# Editing a minibinder against an IS110 family transposase

The target is an IS110 family transposase from Actinomycetes, possibly a single domain of it.

Target sequence: MVTVGIDPHKHVHVAVAVDADGRRISRPLTIKNDAALIGVLLKWIRSIADGMPVTWAIEHGRGFASSLADGLLVAGHEVIWVWMVLNSSAKSPSGCSRS

Starting binder: MPTLEQLSSPQKLRLLAVTALLFEALLDRLIGEVEAAGSPARRREVVADYRDNMARIEHAVRVIAARLDPRDKRVREIVGDFERNKRIYDAVAS

A model of the two together, with the target as the first chain:
Amino acid sequence: MVTVGIDPHKHVHVAVAVDADGRRISRPLTIKNDAALIGVLLKWIRSIADGMPVTWAIEHGRGFASSLADGLLVAGHEVIWVWMVLNSSAKSPSGCSRS
Amino acid sequence: MPTLEQLSSPQKLRLLAVTALLFEALLDRLIGEVEAAGSPARRREVVADYRDNMARIEHAVRVIAARLDPRDKRVREIVGDFERNKRIYDAVAS
């Protein structure tokens, strides 16, 4: 089980990877935001995951991040949009005040 | 698309971990760019370029951590490292 966090940015993206226990398994990767982006990213993750399942956590879903996600989904990877998962109206504490 | 509440505790932990590591990686990049800045005006531009992104990532760390057991050793380690990096970021961005 490998989880990859990606922070998309205008010119570069930053990627980090952790194992099932949340421990870093690679140095951060910085990738240019260009046409080779998906190929570079997939090559990098293949070297780290070595056939293990990969979950991609992408920090926001603007423009080019949709192309990134589409490329990963076409390749058969699971994608989580962190920004959307966070749901800013996360539960009221009135129902679960137990310390 | 799953909500945060639908994720298991191990899934939330891994999400917390990568989010905190992204903060650290971006902080390292920010520090390098601030050190390479040739003027106070350029330094402010560099810091401003990171501000919204660092704030979003910090928010994500805190929201995810709030859904995990604060007594869990891995949670405490990840949050502790994040808080140290947050103090460094606050000093650099000031």

All structures and effects described here are computational predictions of the interface, not measurements.

## Val18 to Tyr

The starting binder is the first reference. Its Val18, in helix 1, rests against the target's strand residues Thr3, Gly5, Val16 and Val18. With Tyr here, computed binding goes down sharply. No reliable placement emerges, so the new contacts are unknown, but the ring is probably too large for the space.

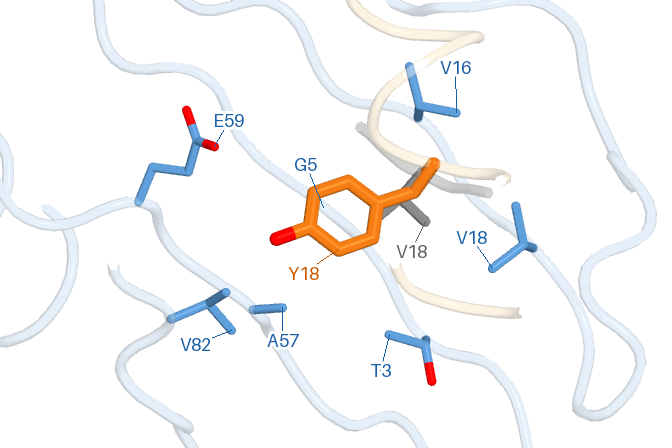
Binder Val18 to Tyr near target Thr3, Gly5, Val16 and Val18, with the old side chain gray, the new one orange and target residues blue. Throughout, dashed lines are the polar contacts of just the one model drawn; the text goes by what most predictions agree on, which may be fewer bonds.

## Glu24 to Trp

Glu24, also in helix 1, forms a salt bridge with the target's Arg24. Replacing it with Trp leaves computed binding about the same. The ring lies against target Arg24 and Pro28, and this contact may make up for the lost charge pair.

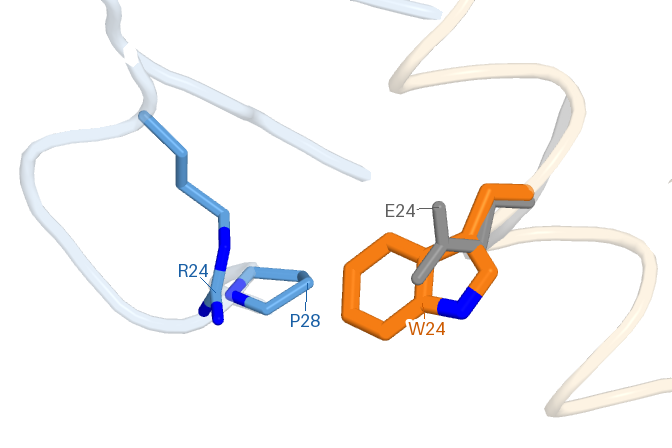
Binder Glu24 to Trp, with target Arg24 and Pro28.

## Arg14 to Phe

In helix 1, Arg14 touches the target's Met1, Thr3 and Ala20 and hydrogen-bonds to the Ala20 backbone. Phe sends computed binding far down. It keeps those neighbors but cannot form the bond, and binder Arg74 loses its bonds to the target backbone too. The Trp24 design loses the same bonds without harm, so the contacts are an incomplete explanation. A rigid, nonpolar ring may simply suit this spot poorly.

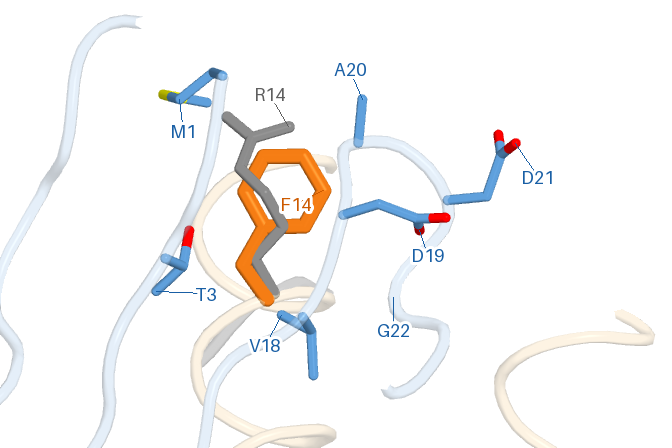
Binder Arg14 to Phe, with target Met1, Thr3 and Ala20.

## Leu22 to Ala

Leu22 reaches from helix 1 across the target's Gly5, Ile6, Asp7, Val14 and Val16. Computed binding holds steady with Ala, which touches only Asp7. New contacts from binder Leu26 to target His9 and binder Asp49 to target Lys10 may compensate.

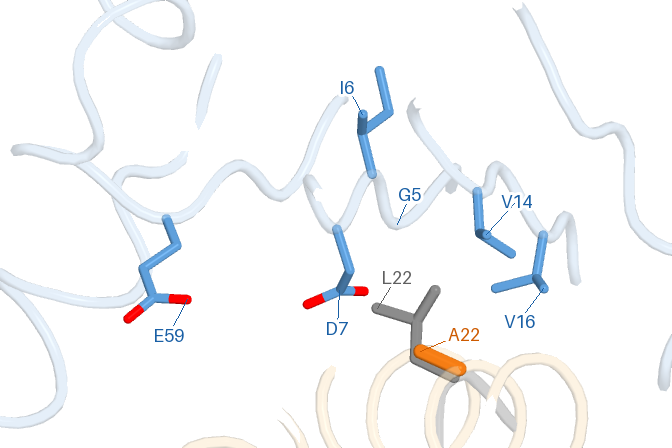
Binder Leu22 to Ala, with target Gly5, Ile6, Asp7, Val14 and Val16.

## Leu4 to Ser

Leu4, in the binder's opening loop, leans on the target's Val85, and their backbones share a hydrogen bond. Ser makes little difference to computed binding. It bonds to target Ser88 instead, while binder Leu7 meets Val85, apparently an even trade.

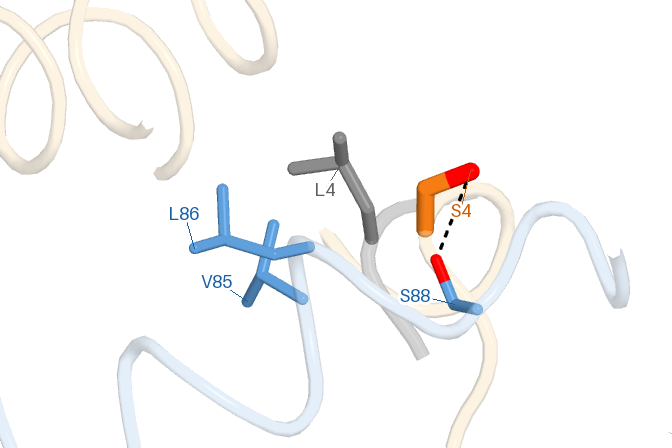
Binder Leu4 to Ser, with target Val85 and Ser88.

## Met1 to Asn

The binder's Met1 lies against the target's Trp81 and Met84. When it becomes Asn, computed binding goes up. Asn keeps both contacts and adds a hydrogen bond to the Trp81 backbone, while binder Pro2 and Thr3 now touch target Ile80 and Ser88, respectively. The amide probably helps fasten the end of the chain. This design becomes the reference.

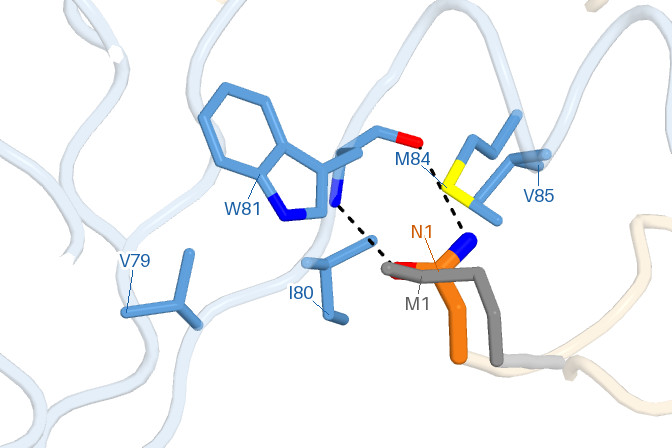
Binder Met1 to Asn, with target Ile80, Trp81 and Met84.

## Leu22 to Lys

Lys replaces the Leu that spans target Gly5 to Asp7, Val14 and Val16. Computed binding is essentially unchanged. Lys touches Gly5 and Ile6 without pairing with Asp7. Binder Asn53 loses its bond to that Asp, but a salt bridge from binder Asp49 to target Lys10 may offset the losses.

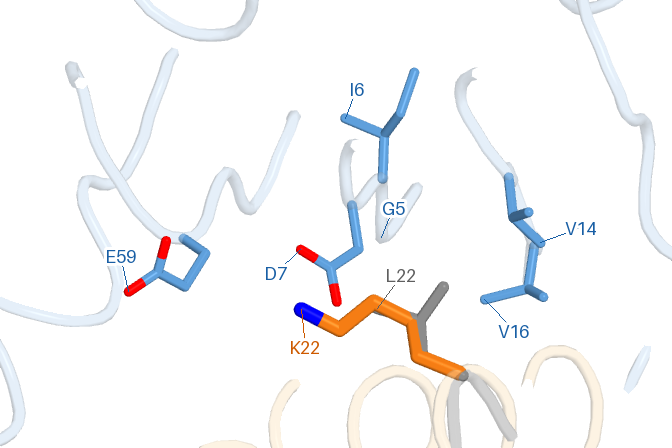
Binder Leu22 to Lys, with target Gly5, Ile6 and Asp7.

## Arg74 to Asp

Arg74, in helix 3, hydrogen-bonds to the backbone of target Asp21 and Gly22 but sits beside the like-charged Arg23. After a switch to Asp, computed binding stays level. Asp forms a salt bridge with Arg23 and gives up the backbone bonds, effects that may cancel.

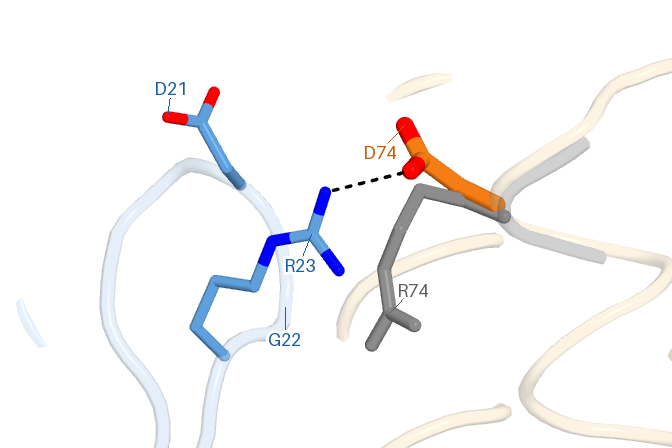
Binder Arg74 to Asp, with target Asp21, Gly22 and Arg23.

## Arg74 to Glu

The same Arg, bonded to the target's Asp21 and Gly22, now becomes the longer acid, Glu. Again computed binding hardly moves. Glu only grazes target Asp21 and Arg23, which suggests that this position contributes little overall.

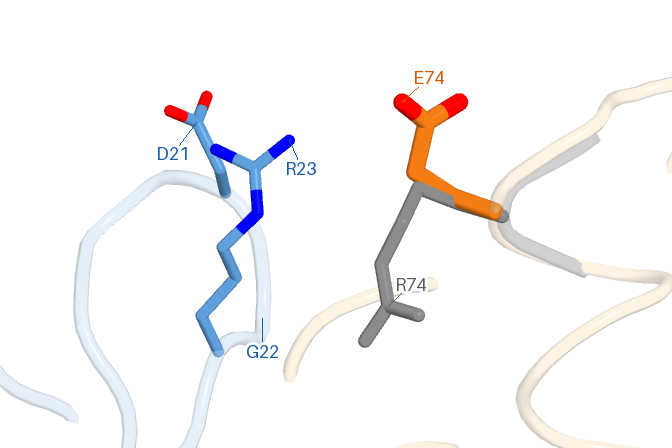
Binder Arg74 to Glu, with target Asp21, Gly22 and Arg23.

## Leu22 to Ser

Ser takes the place of Leu22 over the target's Gly5, Ile6, Asp7, Val14 and Val16. No clear change in computed binding follows. Ser hydrogen-bonds to Asp7 as binder Asn53 lets go of it, and binder Glu33 pairs with target Lys10. Since Ala and Lys are also tolerated, neighboring contacts seem able to adjust around this position.

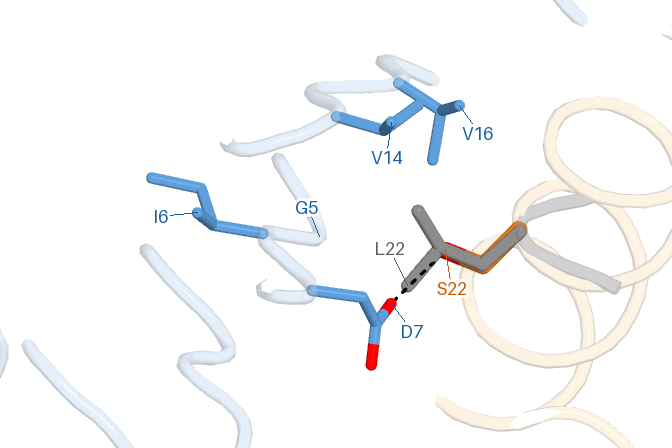
Binder Leu22 to Ser, with target Asp7, Val14 and Val16.

## Asp49 to Glu

Asp49, in helix 2, only brushes the target's His9. Lengthening it to Glu has no appreciable effect on computed binding. Glu finds no lasting partner, and there was probably little to lose.

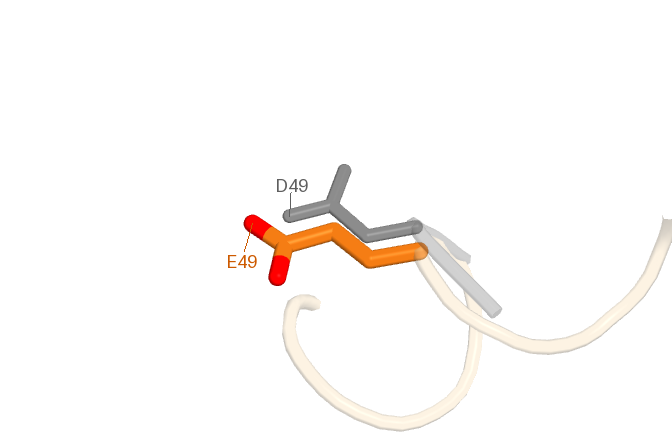
Binder Asp49 to Glu, with no target residue close enough to draw.

## Leu26 to Trp

Leu26 in helix 1 contacts the target's Asp7 and Val14. With Trp, computed binding remains similar. The ring keeps these contacts, reaches target His9 and Val12, and hydrogen-bonds to Asp7. Binder Arg29 loses its bond to target Thr30, which may cancel the gain.

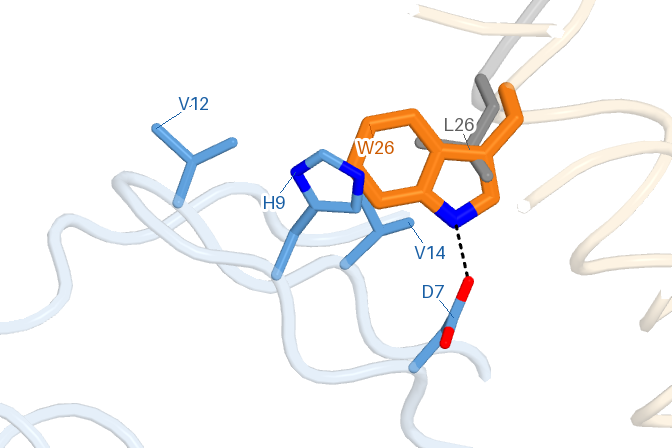
Binder Leu26 to Trp, with target Asp7, His9, Val12 and Val14.

## Val18 to Tyr, with Asn1 in place

In the current reference, binder Val18 still sits on the target's Thr3, Gly5, Val16 and Val18. Tyr once more drives computed binding steeply down. This time it can be placed: it leaves Val16 and extends to target Ala57 and Val82. Binder Arg14 loses target Thr3, and binder Pro2 loses target Ile80, suggesting that the ring's bulk disturbs the surrounding fit.

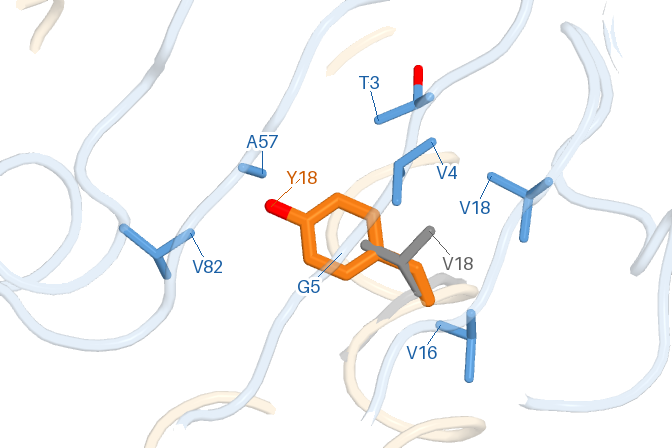
Binder Val18 to Tyr, with target Thr3, Gly5, Val16, Val18, Ala57 and Val82.

## Asn1 to Val

Asn1 touches the target's Trp81 and Met84 and bonds to the Trp81 backbone. Changing it to Val makes computed binding go down. Only the Met84 contact remains, and binder Pro2 leaves target Ile80. Like Met, Val has no amide, which supports a role for the hydrogen bond.

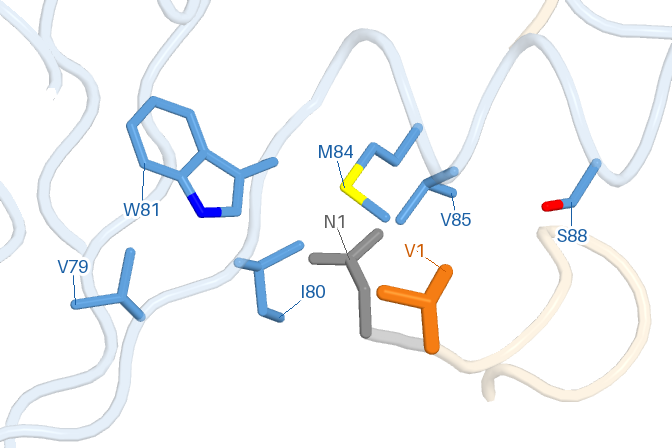
Binder Asn1 to Val, with target Ile80, Trp81 and Met84.

## Thr3 to Ser

The binder's Thr3, in the opening loop, rests on target Ser88. Trimming it to Ser leaves computed binding much as it was. Ser only skims target Val85 and Ser88, so the missing methyl group appears to matter little.

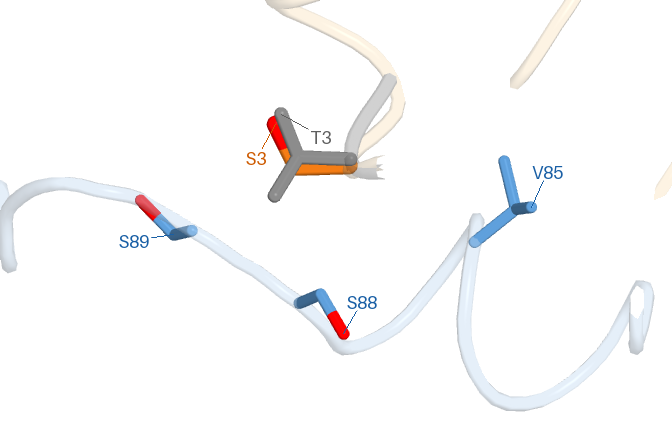
Binder Thr3 to Ser, with target Val85 and Ser88.

## Thr19 to Ser

Thr19 in helix 1 has no persistent contact with the target. With Ser in its place, computed binding goes up. Ser hydrogen-bonds to target Glu59, which binder Leu22 now touches as well. Binder Leu7 and Leu13 also meet target Val85 and Asp21, respectively. Both Thr and Ser carry a hydroxyl, but the unbranched Ser may turn it toward the acid more easily. This design becomes the reference.

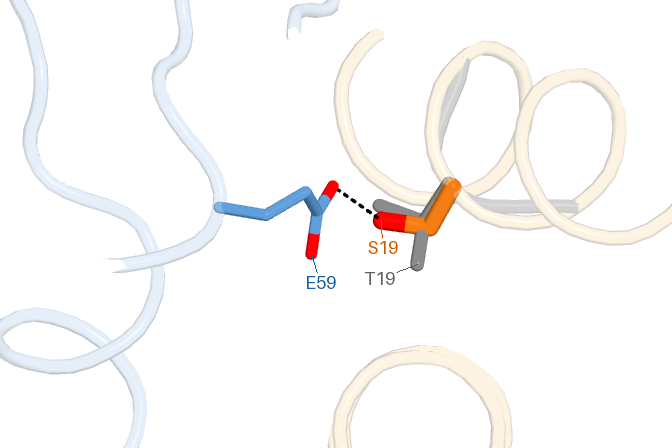
Binder Thr19 to Ser, with target Glu59.

## Asn53 to Ser

From helix 2, Asn53 lies against the target's Asp7 and hydrogen-bonds to it and to the Pro8 backbone. Computed binding shows little response to Ser. The shorter side chain keeps the Asp7 bond, and the Pro8 bond seems dispensable. The reference stands.

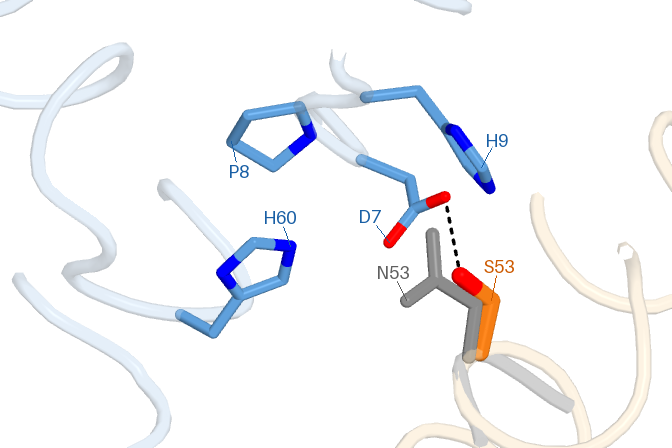
Binder Asn53 to Ser, with target Asp7 and Pro8.

## The resulting binder

The best design carries Met1 to Asn and Thr19 to Ser. Its computed binding is far above that of the starting binder, and its interface is predicted with confidence.

Final binder: NPTLEQLSSPQKLRLLAVSALLFEALLDRLIGEVEAAGSPARRREVVADYRDNMARIEHAVRVIAARLDPRDKRVREIVGDFERNKRIYDAVAS

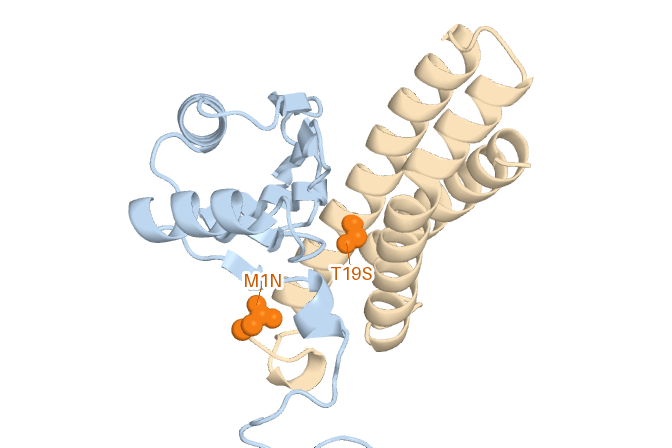
The whole final complex, with the target pale blue, the binder pale orange and the changed side chains as orange spheres.

## What this target wants from a binder

The predictions favor a helix laid across the target's strands, with binder positions 14 and 18 the most sensitive of those tested. Position 18 suits a compact nonpolar side chain such as Val, over target Thr3, Gly5, Val16 and Val18. Position 14 suits the long, polar Arg beside target Ala20. Tyr at 18 and Phe at 14 are the edits to avoid, as both greatly weaken computed binding.

The predicted gains come from small polar side chains that find a hydrogen-bond partner: binder Asn1 with the target's Trp81 backbone, and binder Ser19 with target Glu59. Nonpolar Met or Val at position 1 is less favored.

Binder positions 3, 4, 22, 24, 26, 49, 53 and 74 accept the replacements tried without clear benefit. A larger contact surface or a new salt bridge is not enough by itself to raise computed binding, perhaps because other contacts are lost in exchange.